# Side-chain swaps in an antibody Fv against a TfoX/Sxy family protein

The target was a TfoX/Sxy family protein from a Candidatus Dojkabacteria bacterium.

Target sequence: MAYNEDLVGRIRSVLSSRSGVEEKNLFGGLTFAINGNMCCSISDKTGLILRVGTEKYEEALAMPNMQPRMLGEKKMNGMVVAEPAAYASDEDLAKIVNMAADVAAALPPKEKK

Starting Fv, numbered sequentially along each chain: VH: QVQLQESGPGLVAPSQSLSITCTVSGFSITKTILNWVRQPPGKGLEWLGMILSSGKARYNSALKSRLSISKDNSKSQVFLKMNSLHTDDTARYYCARRSHSSLNYWGQGTTLTVSS VL: DIVLTQSPASLSASVGETVTITCRASGNVGYRMAWYQQKQGKSPQLLVYYASFLDDGVPSRFSGSGSGTQYSLKINSLQPDDFGSYYCQHGGNGEWTFGGGTKLEIK

Predicted structure:
């Protein structure tokens, strides 16, 4: 296990009322998807990554303790990393996870493989 | 084409209020964050605040008690209001669009002189 | 609040020289450092965002670098059009601030 199991349980609680939620273990982390579209991902290496999309990207980055997702010297547009302080309370976690879930839920469903 | 244009009163007496309008075209203020920045003559840039797409504003804490930023989505306009003006508020005032935690489009600015 | 200390405050250089301007932050800005050029009487123009990405249309002789609290802007092979003032700016999720500026003058 390369991710915080307590955080996993908290995210499951936030997403419990949504349909189409899937969990995938990828590259030592856990990815939550909605209708096949990545919503958020966690691992000890990267922390909590959220797909906030291009429309909400700048506003997500204006929130406390949110950083741009960088892969080496490449930016990942529409993706942010939440520092632990950004989800210290359940209310704060719910806010950022639901932001990402709304984005993923609005995307065209992907076929299951 | 992305454009931002500031307009304001030019000259105002001390203790009065300032109202500056930023009119934009080529993008939607319902989905973007706009910022206000000022520059006193011969001096550097000072961030004043921003308005989120939702209409919620954030301010430079040193000036917060005197600042108000609002917008009218239907007119594509963002407003800066500053109360209790001092001569130190003499500056060129800019509105600018946020992108990648930076300001990628700026208006030409409008000069405010605060003088008796 | 993050304070940016930009140095030097002024710099004289000749066309063809290479110059470096530095910006030190009082706390970690997470690569959210931008650089602007401002020519006399004009609005600032974005050069670099996220510490090292050039804005569209910016010549490759400009480069930004740094991490944590230390950032720099390098201008290779100075051209006449490059003289003016330069500002760093952090784009954190709180208040934004600009460095005090660097005036780059022809020698």
């Amino acid at each position: 296990m390369a991710y915080n199991e307590d955080l996993v349980g908290r995210i499951r609680s936030v997403l419990s009322s949504r349909s189409g939620v899937e969990e995938k273990n990828l590259f030592g982390g856990l990815t939550f998807a909605i209708n096949g579209n990545m919503c958020c991902s966690i691992s000890d290496k990267t922390g909590l990554i959220l797909r906030v999309g291009t429309e909400k990207y700048e506003e997500a980055l204006a929130m406390p303790n949110m950083q741009p997702r960088m892969l080496g010297e490449k930016k990942m547009n529409g993706m942010v990393v939440a520092e632990p302080a950004a989800y210290a309370s359940d209310e704060d976690l719910a806010k950022i996870v639901n932001m990402a879930a709304d984005v993923a839920a609005a995307l065209p469903p992907k076929e299951k493989k | 084409q992305v454009q931002l244009q500031e307009s304001g009163p030019g000259l105002v007496a001390p203790s009065q209020s300032l109202s500056i309008t930023c009119t934009v075209s080529g993008f939607s203020i319902t989905k973007t964050i706009l910022n206000w920045v000022r520059q006193p003559p011969g001096k550097g840039l000072e961030w004043l605040g921003m308005i989120l797409s939702s209409g919620k504003a954030r301010y430079n804490s040193a000036l917060k008690s005197r600042l108000s930023i609002s917008k009218d989505n239907s007119k594509s306009q963002v407003f800066l209001k500053m109360n209790s003006l001092h001569t130190d508020d003499t500056a060129r005032y800019y509105c600018a669009r946020r992108s990648h935690s930076s300001l990628n489009y700026w208006g030409q600015g409008t000069t405010l002189t605060v003088s008796s | 609040d993050i304070v940016l200390t930009q140095s030097p405050a002024s710099l004289s250089a000749s066309v063809g020289e290479t110059v470096t301007i530095t910006c030190r932050a009082s706390g970690n800005v997470g690569y959210r450092m931008a650089w602007y050029q401002q020519k006399q009487g004009k609005s600032p123009q974005l050069l670099v965002y996220y510490a090292s990405f050039l804005d569209d249309g910016v010549p490759s002789r400009f480069s930004g670098s740094g991490s944590g609290t230390q950032y720099s802007l390098k201008i290779n092979s100075l051209q006449p059009d490059d003289f003016g003032s330069y500002y760093c700016q952090h784009g954190g999720n709180g208040e934004w601030t600009f460095g005090g500026g660097t005036k780059l003058e022809i020698k």

Every structure and change in binding described here was computed rather than measured.

## Light Asn93 to Gly

Swapping light Asn93 to Gly in CDR-L3 left computed binding about level. Asn had rested against target Ala62, Met63 and Pro64, hydrogen-bonding to the Met63 backbone. Gly only grazed this stretch, but a new backbone bond between light Gly94 and target Ala62 may have compensated. The starting design remained the template, the base for further swaps.

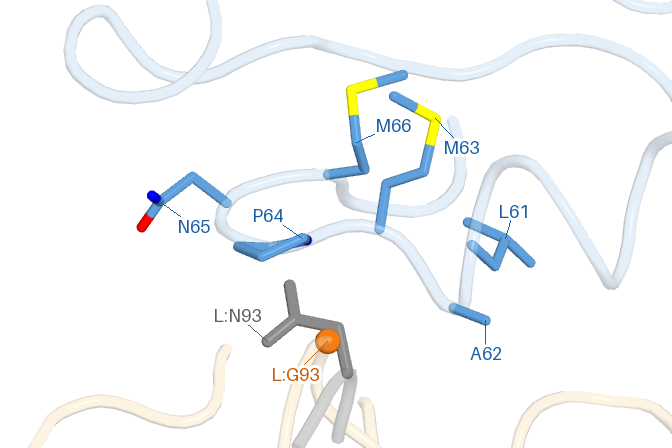
Light Asn93 to Gly, with the old side chain gray, the new residue orange and target Leu61 through Met66 blue. Only one of the repeated predictions is pictured each time, with dashes for its possible hydrogen bonds; the text follows the consensus of the predictions, so the two can differ.

## Heavy Ser53 to Glu

Computed binding went down sharply with heavy Ser53 to Glu in CDR-H2. Ser had hydrogen-bonded to target Glu59 through its backbone and side chain. The candidate could not be placed reliably, so repulsion between the glutamates is only a plausible explanation.

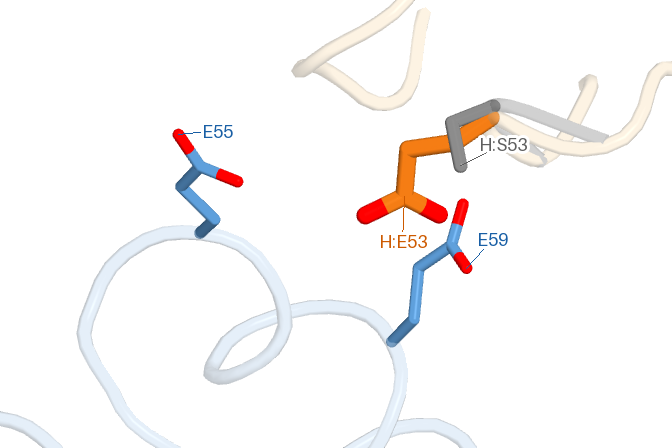
Heavy Ser53 to Glu, overlaid on the template's pose near target Glu55 and Glu59.

## Light Phe53 to Leu and light Asn93 to Gly

Pairing light Phe53 to Leu with light Asn93 to Gly sent computed binding up. In CDR-L2, Leu kept Phe's packing against target Met70 and Lys75 but gave up Glu73 and Lys74, while Gly again made only faint contact. In CDR-L1, the backbones of light Val29 and Tyr31 gained hydrogen bonds to target Gln67, and Tyr31 settled against target Pro68.

The Gly swap alone had been neutral, but Leu was never tried alone, so the gain may have needed both. This candidate became the template.

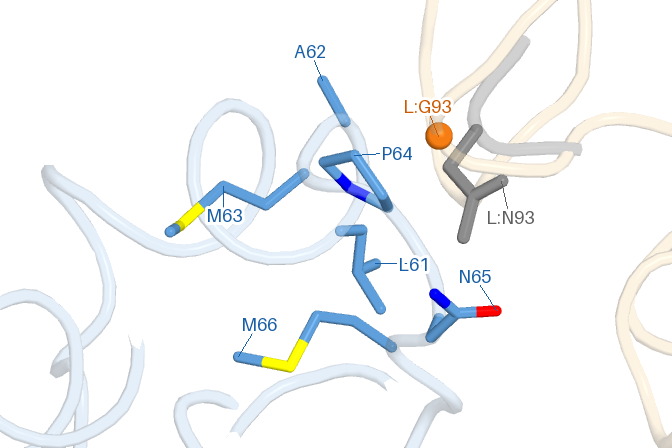
Light Asn93 to Gly beside target Leu61 through Met66.

## Light Gly94 to Met

With light Gly94 to Met in CDR-L3, computed binding went down. Gly had made no lasting contact, whereas Met lay against target Pro64. That added contact does not explain the loss, though the loop may have needed glycine's backbone freedom.

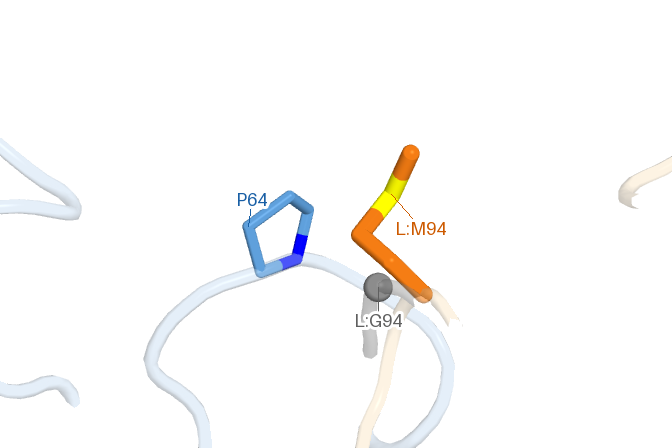
Light Gly94 to Met beside target Pro64.

## Heavy Arg98 to Val

Heavy Arg98 to Val in CDR-H3 made little difference to computed binding. Arg had formed a salt bridge with target Glu58, bonded to the Leu61 backbone and leaned on Ala62. Val merely brushed Glu58, while light Tyr50 gained packing against target Leu61, perhaps offsetting the loss. The template kept Arg.

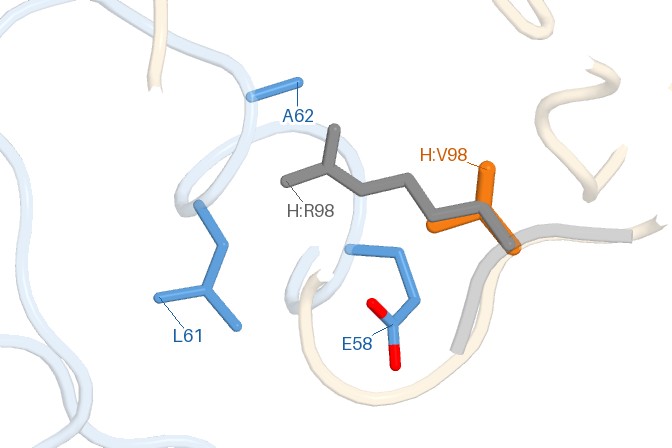
Heavy Arg98 to Val near target Glu58, Leu61 and Ala62.

## Light Tyr31 to Glu

Changing light Tyr31 to Glu drove computed binding far down. Tyr had covered target Pro68 and Met70 while its backbone bonded to Gln67. Glu held none of these contacts, and the bond from light Val29 to target Gln67 also vanished. A carboxylate probably suited this nonpolar patch poorly.

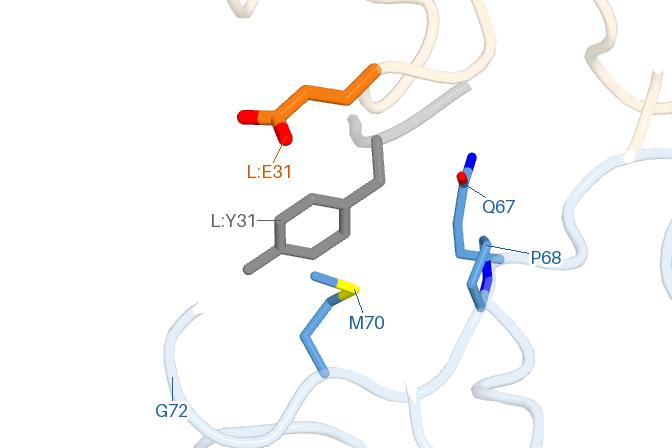
Light Tyr31 to Glu near target Gln67, Pro68 and Met70.

## Light Val29 to Gly

Computed binding went down after light Val29 to Gly. The backbone hydrogen bond to target Gln67 disappeared both here and at light Tyr31. Although Val had reached the target through its backbone, its branched side chain may have kept CDR-L1 in shape.

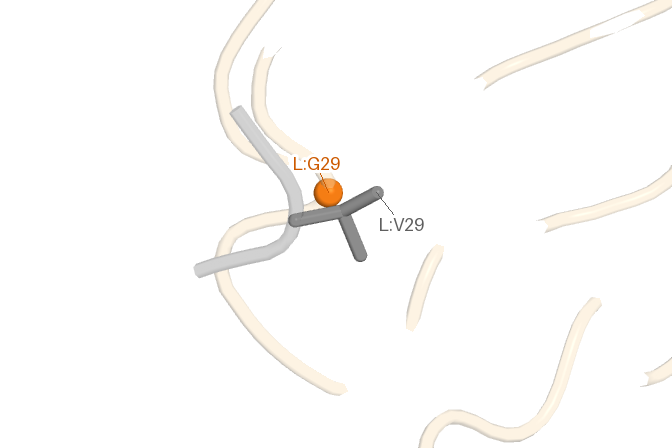
Light Val29 to Gly, with no target residue near enough to draw.

## Light Gly92 to Asn

Computed binding went up sharply with light Gly92 to Asn in CDR-L3. Gly had had no stable contact, whereas Asn hydrogen-bonded to the backbone and side chain of target Asn65. An amide can both donate and accept hydrogen bonds, which probably suited this polar loop. The candidate became the template, retaining light Leu53 and Gly93.

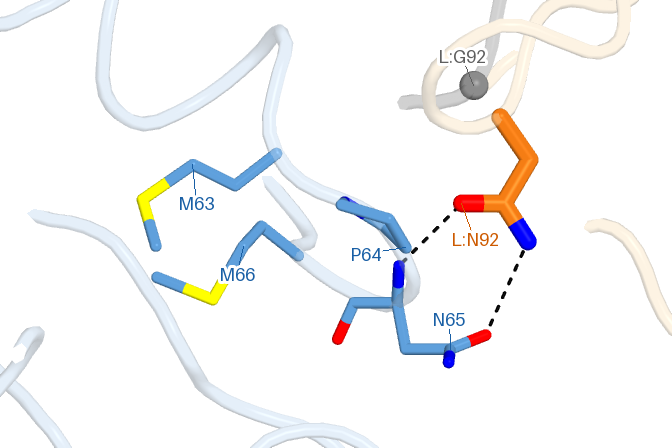
Light Gly92 to Asn beside target Met63 through Met66.

## Heavy His100 to Glu and light Met33 to Leu

Together, heavy His100 to Glu and light Met33 to Leu left computed binding essentially unchanged. In CDR-H3, Glu kept the backbone bond to target Glu58 and replaced histidine's hydrogen bond to target Lys75 with a salt bridge. It also brought negative charge close to Glu58, possibly cancelling the benefit. Light position 33 had no persistent target contact before or after. Neither swap was kept.

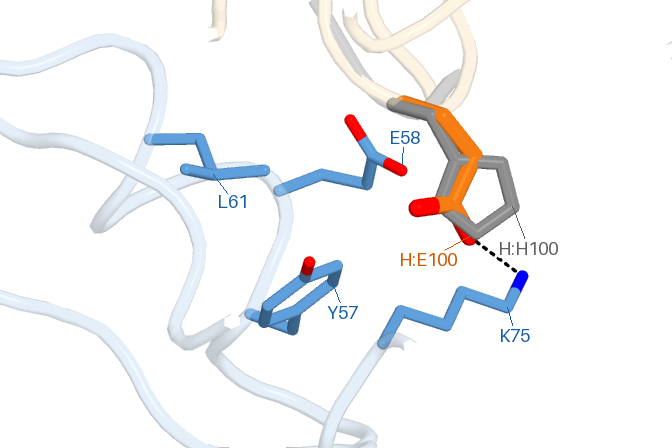
Heavy His100 to Glu near target Glu58 and Lys75.

## Light Tyr31 to Ile

Light Tyr31 to Ile took computed binding far down. Ile preserved the backbone bond to target Gln67 and the packing against Pro68 and Met70, so its own contacts do not explain the drop. Nearby, however, light Val29 lost its bond to target Gln67, and light Tyr50 and Leu53 lost their packing against target Met70 and Lys75, respectively. The aromatic ring may have helped seat these neighbours.

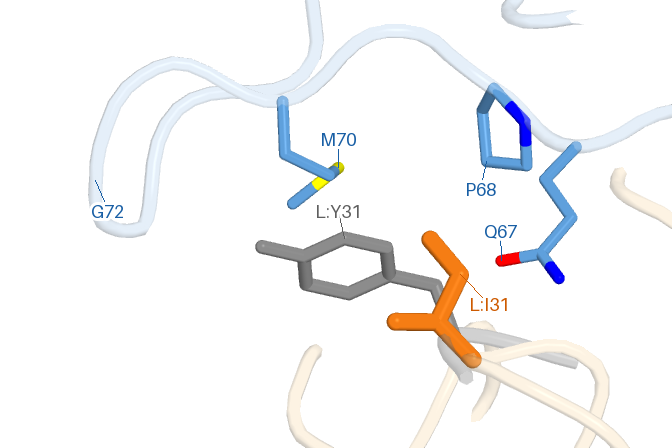
Light Tyr31 to Ile near target Gln67, Pro68 and Met70.

## Heavy Ser99 to Lys

After heavy Ser99 to Lys in CDR-H3, computed binding went down steeply. Both residues only skimmed target Glu58. Elsewhere, hydrogen bonds to target Gln67 shifted from light Val29 and Tyr31 to light Gly30 and Tyr50, and Tyr31 came off target Pro68. The longer side chain may have disturbed the interface indirectly.

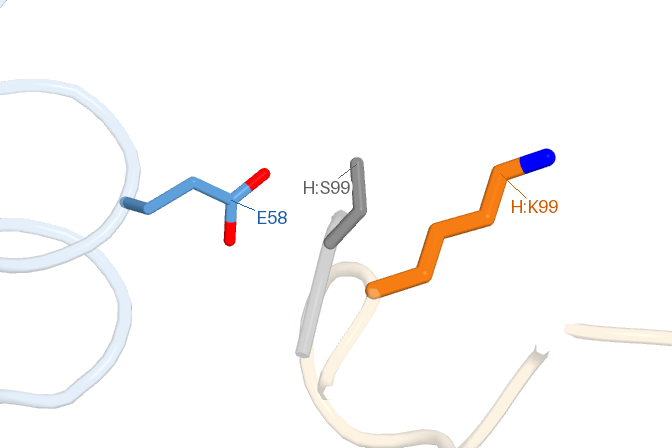
Heavy Ser99 to Lys beside target Glu58.

## Heavy His100 to Glu and light Tyr31 to Ile

Combining heavy His100 to Glu with light Tyr31 to Ile sent computed binding far down. Glu again bridged to target Lys75 while sitting near the like-charged Glu58. Ile still touched target Pro68 and Met70, but neither it nor light Val29 bonded to target Gln67. Given its effect alone, Ile was the likelier cause.

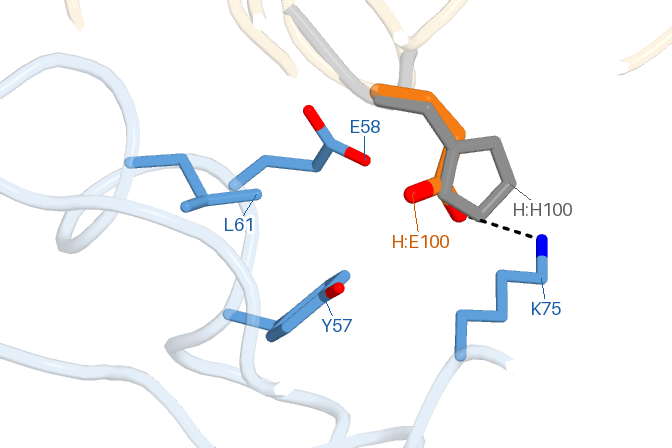
Heavy His100 to Glu with target Tyr57, Glu58, Leu61 and Lys75.

## Light Tyr31 to Ile and light Leu53 to Met

Computed binding went down heavily when light Tyr31 to Ile accompanied light Leu53 to Met. Both original residues had lain against target Met70, but the candidate gave no dependable pose for comparison. Ile could account for the drop, leaving the effect of the Met swap unknown.

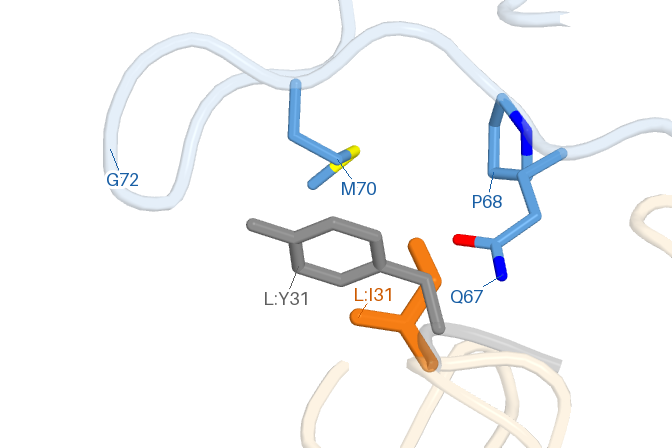
Light Tyr31 to Ile with target Gln67, Pro68, Met70 and Gly72.

## Heavy Leu52 to Phe and light Tyr31 to Ala

Heavy Leu52 to Phe plus light Tyr31 to Ala brought computed binding far down. In CDR-H2, Leu had only grazed target Ala62, while Phe pressed against it and Glu59. Ala retained contact with target Gln67 and Pro68 but not Met70, and light Tyr49 lost its hydrogen bond to target Lys75. Removal of the Tyr31 ring was a plausible cause, although neither swap was tested alone.

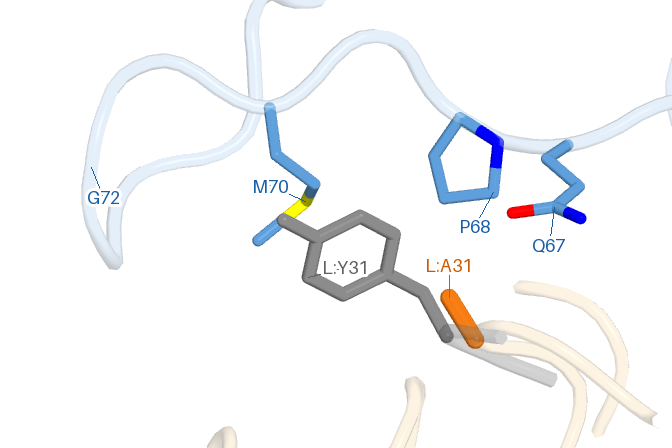
Light Tyr31 to Ala near target Gln67, Pro68 and Met70.

## Light Arg32 to Lys

With light Arg32 to Lys in CDR-L1, computed binding went down sharply. Lys kept the bond to the target Met66 backbone and the packing against Gln67, and added contacts with Leu61. However, arginine's salt bridge to target Glu83 disappeared, as did the bonds from light Asn92 to target Asn65. The reach and shape of the guanidinium group apparently mattered beyond its charge.

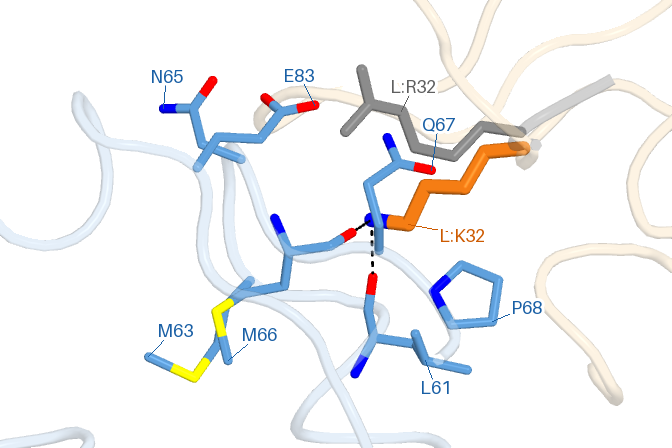
Light Arg32 to Lys near target Leu61, Asn65, Met66, Gln67 and Glu83.

## Heavy Arg98 to Pro and light Leu53 to Arg

Computed binding went far down for heavy Arg98 to Pro together with light Leu53 to Arg. The original residues had engaged target Glu58, Leu61 and Ala62, and target Met70 and Lys75, respectively. No trustworthy pose emerged. Pro may have distorted CDR-H3, or the new Arg may have repelled target Lys75, but their effects could not be separated.

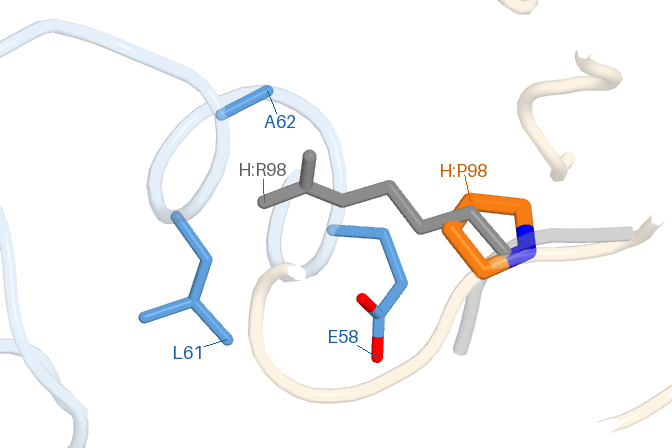
Heavy Arg98 to Pro near target Glu58, Leu61 and Ala62.

## What the predictions favored

The best design carried light Phe53 to Leu, Gly92 to Asn and Asn93 to Gly, with computed binding far above the start.

Final sequence: VH: QVQLQESGPGLVAPSQSLSITCTVSGFSITKTILNWVRQPPGKGLEWLGMILSSGKARYNSALKSRLSISKDNSKSQVFLKMNSLHTDDTARYYCARRSHSSLNYWGQGTTLTVSS VL: DIVLTQSPASLSASVGETVTITCRASGNVGYRMAWYQQKQGKSPQLLVYYASLLDDGVPSRFSGSGSGTQYSLKINSLQPDDFGSYYCQHGNGGEWTFGGGTKLEIK

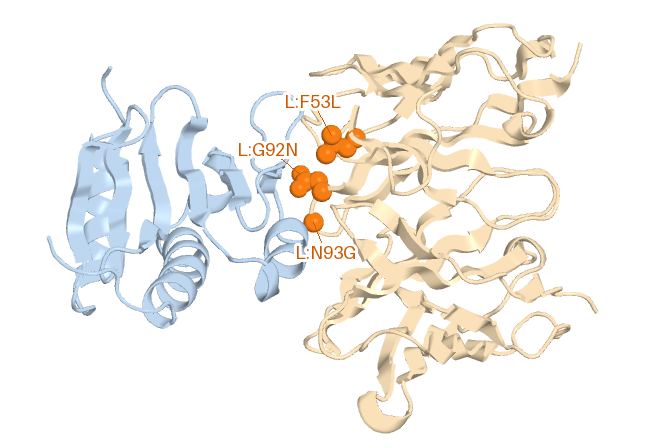
The final complex, with the target pale blue, the binder pale orange and side chains differing from the start as orange spheres.

The predictions favored a light chain fitted closely to the target from Asn65 to Met70. That meant an amide at light 92 for target Asn65, Arg at light 32 for target Met66 and Glu83, and Tyr at light 31 over target Pro68 and Met70. Val at light 29 appeared to support the backbone bonds to target Gln67. Leu at light 53, against target Met70 and Lys75, was favored in combination with Gly at light 93.

On the heavy chain, Ser was preferred at 53 and 99, beside target Glu59 and Glu58. Heavy 98 tolerated Val, and heavy 100 tolerated Glu alongside light Leu33, despite their polar contacts.

The models argued against replacing light Tyr31 or Arg32, trimming light Val29 to Gly, enlarging light Gly94 to Met, and placing Glu at heavy 53 or Lys at heavy 99.